The target is a bacterial sensory rhodopsin transducer: MSNTSTSSAGKTRWYIADAYLPSCGRGETWEGHESVCVLNVGAADATLDFILYFDGREPIEIKGLKLPARSNRHIGMHKPEMLGGVEVPRDVPYGIEVASDQPVIVQYSRLDVTQPNFTLMTTIPYAE

The starting binder is a nanobody, numbered sequentially along its chain: EVQLVESGGGLVQAGGSLRLSCVASGIILEEHQMAWYRQPPGNERDWVATIYDDKEYEADSVKGRFTVSRDNAKNTLYLQMNSLEPEDTATYYCWDVQQDIWGQGTLVTVSS

All structures and effects described here come from computational prediction, and none was measured.

## Round 1: Y52M

Y52, in the binder's CDR2, lay against the target's loop residue E87. The substitution Y52M was predicted to weaken binding. The variant could not be placed reliably on the target, perhaps because flexible methionine offered neither a ring nor a hydrogen-bonding tip to the glutamate. The starting design remained the template, the best design so far.

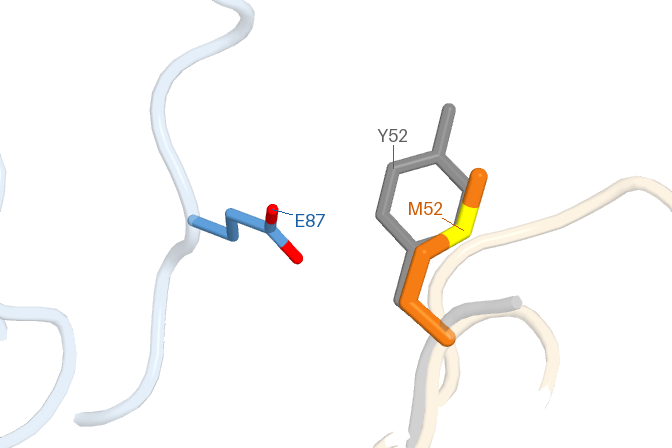
Y52M overlaid on the template's pose near target E87, with the old side chain gray, the new one orange and the target blue. Only one of the repeated predictions is pictured each time, with dashes for its possible hydrogen bonds; the text goes by what most predictions agree on, which may be fewer bonds.

## Round 2: Y52W and Q98N

Y52W enlarged the ring beside target E87, while Q98N shortened a CDR3 residue with no consistent target contact. The predicted effect was negative, and the pair was dropped. No dependable binding arrangement emerged. Tryptophan may have been too bulky, although the two substitutions could not be separated.

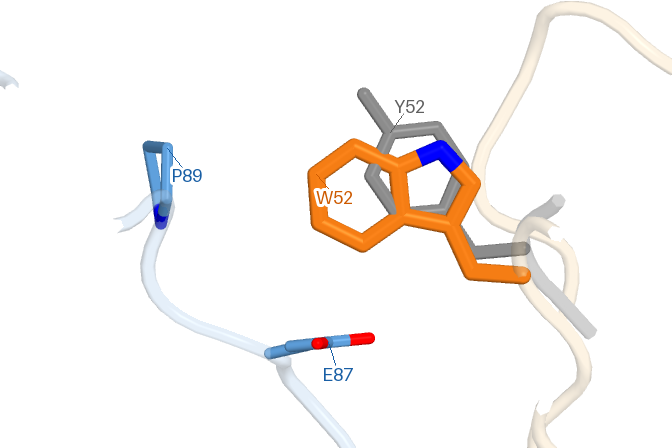
Y52W with target E87 and P89.

## Round 3: Y52A

Y52A cut the tyrosine touching target E87 back to a methyl group. Predicted binding was stronger, and this variant became the template. Alanine still reached E87, so the ring was unnecessary for that contact. A short side chain may have left the glutamate more room than tyrosine, methionine or tryptophan did.

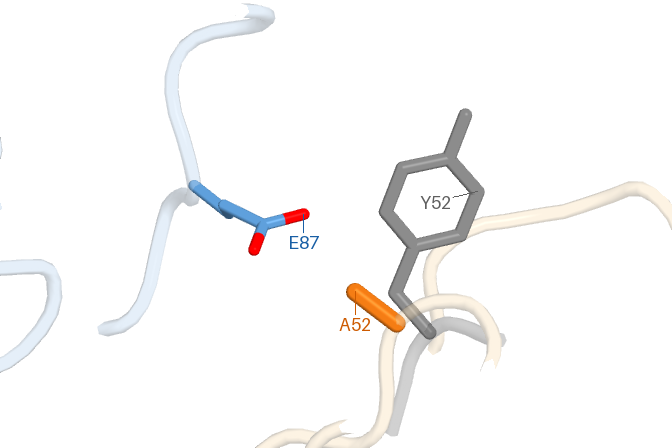
Y52A with target E87.

## Round 4: V97F

V97, in CDR3, nestled against the target's I60 and V86, a hydrophobic pair from a strand and a loop. V97F was expected to reduce affinity sharply and was discarded. The variant's position on the target was uncertain. Phenylalanine is also hydrophobic, so the likely problem was shape: a large, rigid ring in a space suited to valine.

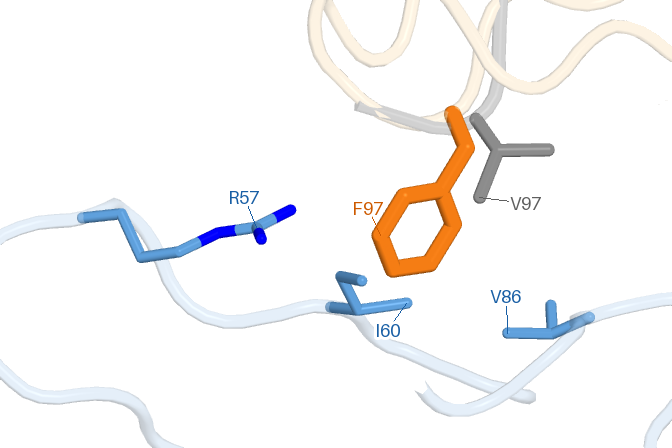
V97F overlaid on the template's pose, with target R57, I60 and V86.

## Round 5: Q98N

Q98N was now tested alone, at a binder position that only grazed target R57. Predicted binding was essentially unchanged, and the template stayed. The shorter amide made no lasting contact, suggesting that glutamine had contributed little.

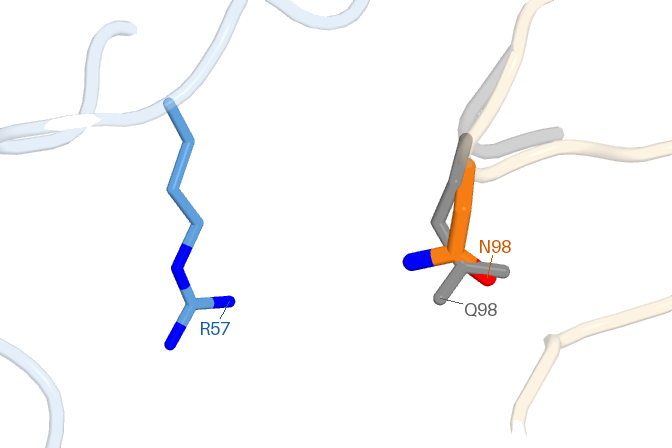
Q98N with target R57.

## Round 6: T50R

T50, in CDR2, touched target G85 and hydrogen-bonded to its backbone. The T50R variant was expected to be a much weaker binder, so threonine was retained. No reliable complex was obtained. Glycine lets a partner approach the main chain closely, and a long arginine probably could not fit where threonine had, however acidic the surroundings.

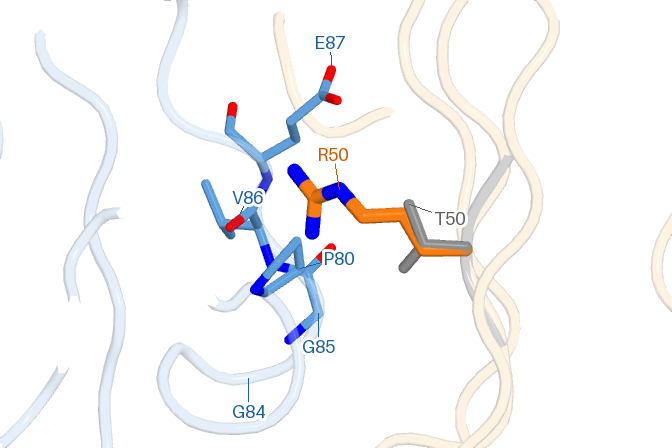
T50R overlaid on the template's pose, with target P80, G84, G85, V86 and E87.

## Round 7: Y57W and D100N

This round combined Y57W in CDR2 with D100N in CDR3. Y57 rested against the target's helical P80 and against E87, to which it also hydrogen-bonded, whereas D100 had no regular partner. Together the substitutions were predicted to strengthen binding, and both entered the template.

W57 kept both packing contacts but hydrogen-bonded to the backbone of target G85 instead. N100 met the target's strand residue E61, while binder A52 loosened its contact with E87. The indole NH may have anchored the target loop, and removing a negative charge may have eased the approach to E61. Either or both could explain the gain.

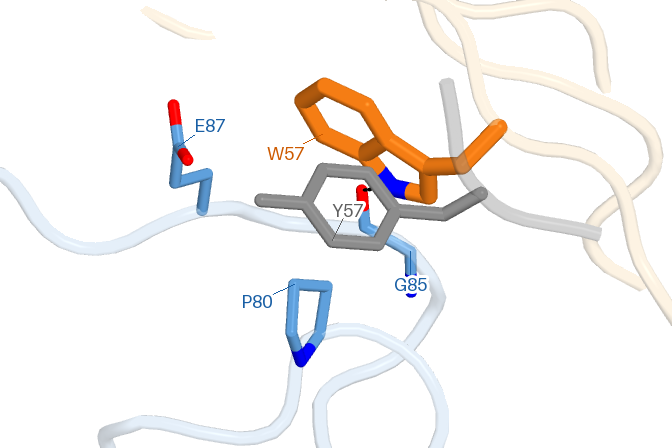
Y57W with target P80, G85 and E87.

## Round 8: E58Y

The binder's E58, in CDR2, had no persistent target contact. For E58Y the predicted effect was negative, and glutamate stayed. Tyrosine found no partner either. Binder T50 gained packing against target G85, but K55 lost a salt bridge to target E87, and W57 lost its hydrogen bond to G85. The substitution may have acted indirectly by shifting CDR2.

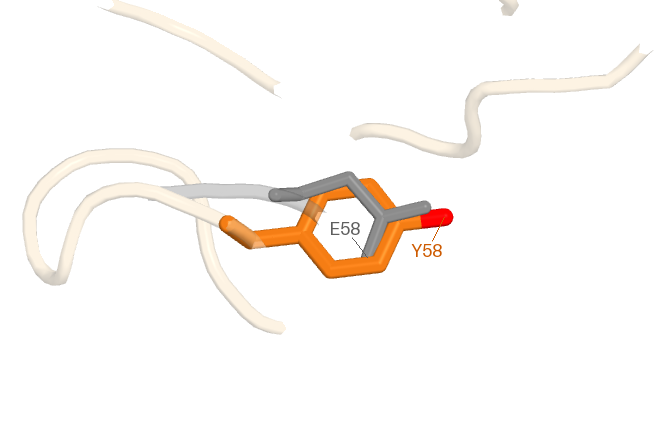
E58Y, with no target residue close enough to draw.

## Round 9: D54T

D54T removed a charge from another CDR2 position that did not consistently reach the target. It was expected to leave affinity about the same and was not adopted. Threonine also stayed clear of the target, which probably explains the indifference.

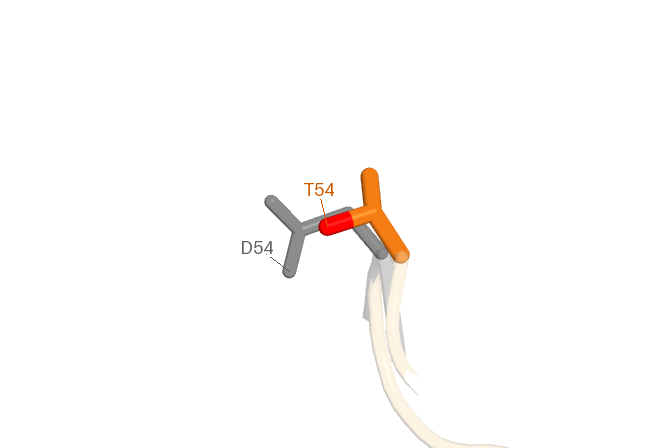
D54T, with no target residue within drawing range.

## Round 10: Q99E

Q99, in CDR3, brushed the target's loop residue E58. With Q99E, the predicted effect was neutral, leaving the template as it was. The new glutamate made no sustained contact, and may have been free to point away from the acidic target residue.

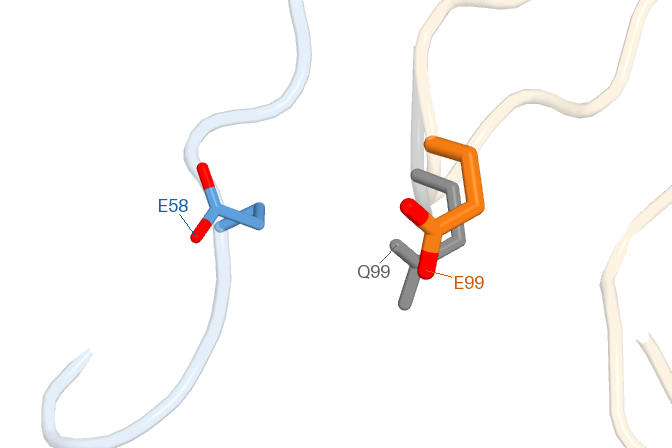
Q99E with target E58.

## Round 11: A52G and N100Q

A52G removed a methyl group in marginal contact with target E87, and N100Q lengthened the amide lying against target E61. Predicted binding was far weaker, and neither was kept.

G52 still skimmed E87, while Q100 touched target I60 and hydrogen-bonded to the backbone of E61. Binder T50 gained contact with target G85, but W57 lost its hydrogen bond there, as in round 8. Glycine may have loosened CDR2, or glutamine may have shifted the binder. The contacts did not fully explain so large a loss.

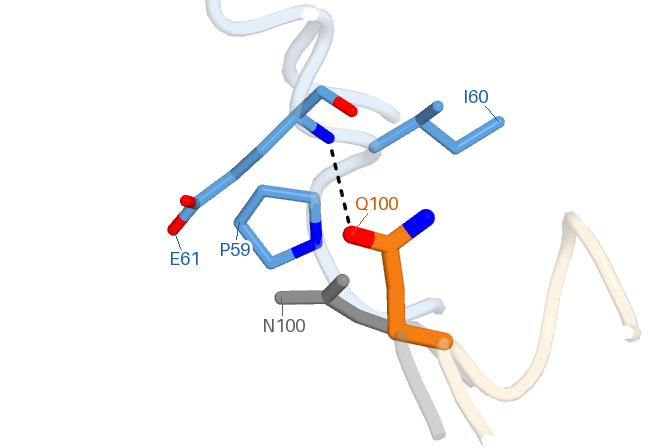
N100Q with target P59, I60 and E61.

## Round 12: W57M and V97P

W57M replaced the ring that touched target P80 and E87 and bonded to the G85 backbone. V97P replaced the valine against target I60 and V86. This pair was predicted to weaken binding greatly and was set aside. Its placement on the target was unreliable. Methionine lacks the indole's flat face and hydrogen-bond donor, while proline constrains the backbone, so either could have been responsible.

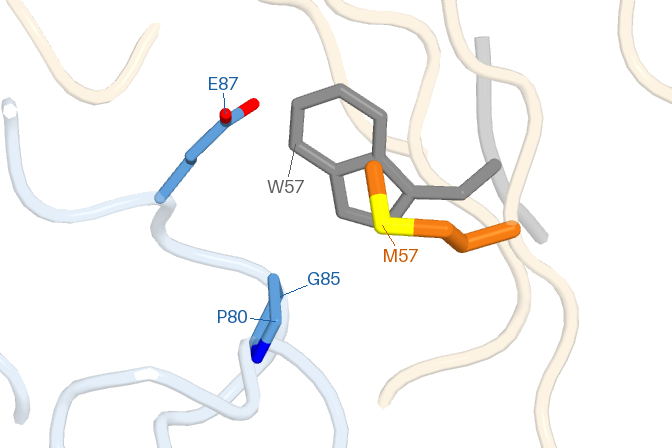
W57M with target P80, G85 and E87.

## Round 13: Q33N and W57Y

Q33, in CDR1, lay along target E87 and hydrogen-bonded to its backbone. Q33N was paired with W57Y, which restored tyrosine at the contact with target P80, G85 and E87. The predicted effect was strongly negative, so the template stood. The variant had no well-defined docking position. Asparagine may have fallen short of the E87 backbone, but the loss of tryptophan could also have mattered.

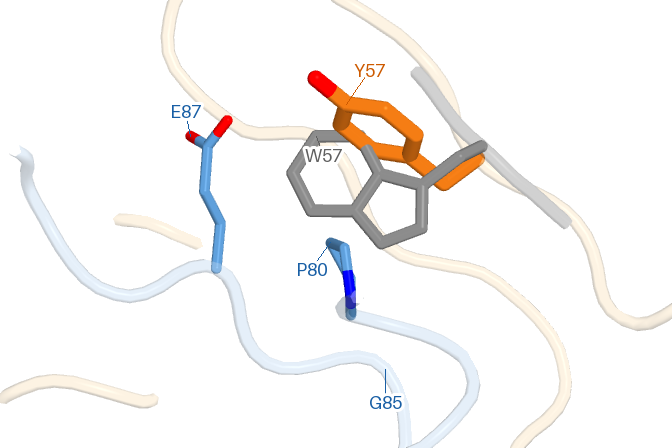
W57Y overlaid on the template's pose, with target P80, G85 and E87.

## Round 14: A52P and Q99A

A52P and Q99A altered two binder residues that lightly touched target E87 and E58, respectively. The result was expected to be a far weaker binder and was not carried forward. The complex could not be modelled with confidence. Proline may have distorted CDR2, though a contribution from Q99A could not be excluded.

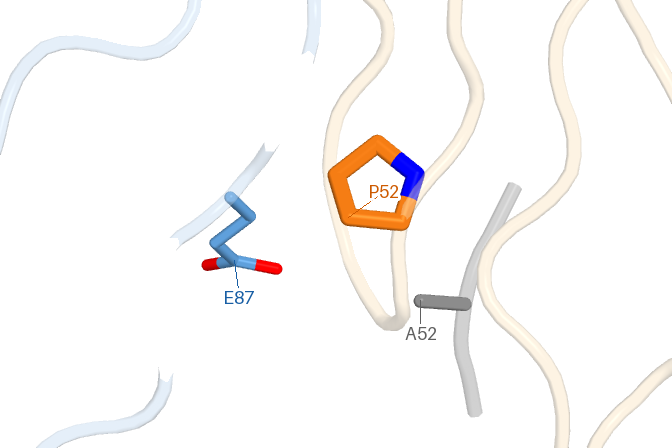
A52P with target E87.

## Round 15: A52N and Q98N

A52N put an amide where alanine only just reached target E87. It came with Q98N, at a residue then grazing target E58 and P59. The pair was expected to enhance affinity and became the template.

N52 hydrogen-bonded to E87, while N98 kept the same faint contacts. Since Q98N alone had been neutral on an earlier template, A52N was the likelier source of the gain. Asparagine apparently combined modest size with a hydrogen-bond donor, without the unusual backbone preferences of glycine or proline.

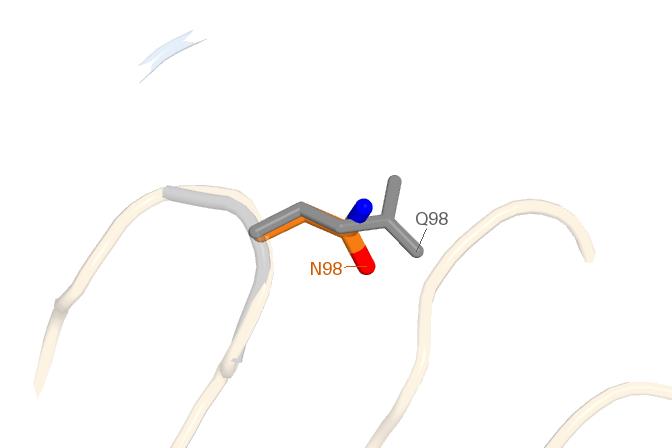
Q98N, with no target residue near enough to draw.

## Round 16: W57Y

W57Y was tested alone, replacing the indole that covered target P80, G85 and E87 and bonded to the G85 backbone. Predicted binding was weaker, so tryptophan stayed. Tyrosine touched P80 and E87 and hydrogen-bonded to E87, but lost both interactions with G85. This suggested that the broader ring and its backbone bond suited the site better, and that Y57W had contributed in round 7.

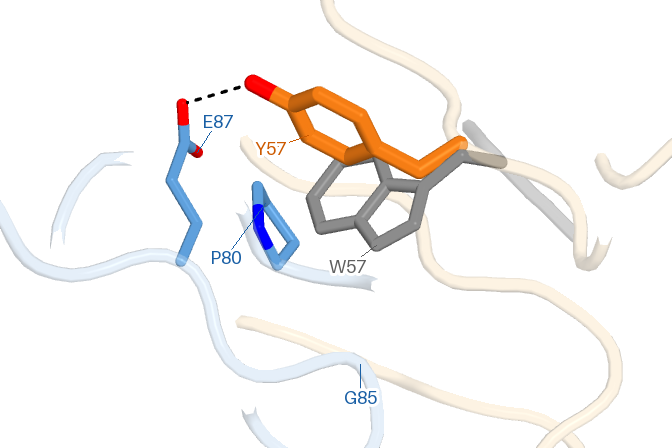
W57Y with target P80, G85 and E87.

## Round 17: Q33I

Q33I placed a branched hydrocarbon at the binder position that contacted target E87 and bonded to its backbone. It was predicted to weaken binding severely and was rejected. No trustworthy bound arrangement was found. Isoleucine's side chain cannot hydrogen-bond, and together with round 13 this suggested a need for both glutamine's amide and its reach.

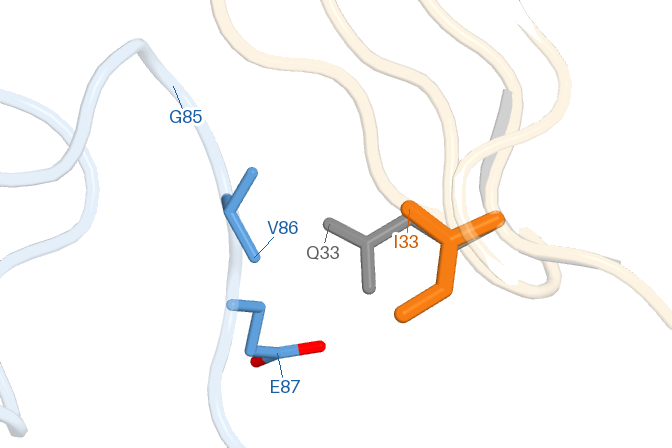
Q33I overlaid on the template's pose, with target G85, V86 and E87.

## The best design and what the predictions favor

The best design came from round 15 and differed from the start by Y52N, Y57W, Q98N and D100N. Its predicted binding was far stronger, with a confidently modelled interface.

Its sequence was: EVQLVESGGGLVQAGGSLRLSCVASGIILEEHQMAWYRQPPGNERDWVATINDDKEWEADSVKGRFTVSRDNAKNTLYLQMNSLEPEDTATYYCWDVNQNIWGQGTLVTVSS

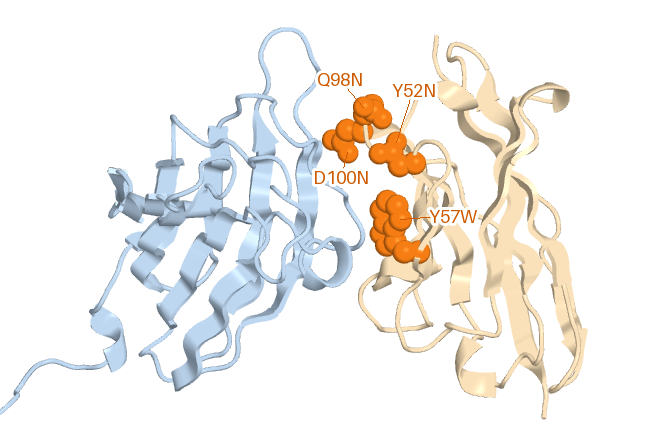
The final complex, with the target pale blue, the binder pale orange and the substituted side chains as orange spheres.

The predictions favored a binder that gripped the target's G84 to E87 loop, largely through its backbone. Binder Y37 hydrogen-bonded to G84, T50 and W57 to G85, and Q33 to E87. Target E87 also received a hydrogen bond from N52 and a salt bridge from K55. The preferred side chains were glutamine at binder position 33, compact polar residues at 50 and 52, and tryptophan at 57.

Around this loop, binder V97 supplied a small hydrophobic contact with target I60 and V86, and the neutral amide of N100 bonded to target E61. Binder W47 covered target E81, G84 and G85, W95 met E61 and V86, and E44 formed a salt bridge with K66. These last three binder residues, like Y37 and K55, were never varied.

The predictions argued against bulky replacements at binder positions 50, 52 and 97, isoleucine at 33, and tyrosine at 58 despite its lack of direct contact. Glycine or proline at 52 and proline at 97 were also suspect, though tested only in pairs. Modest changes at 54, 98 and 99 made little predicted difference on their own.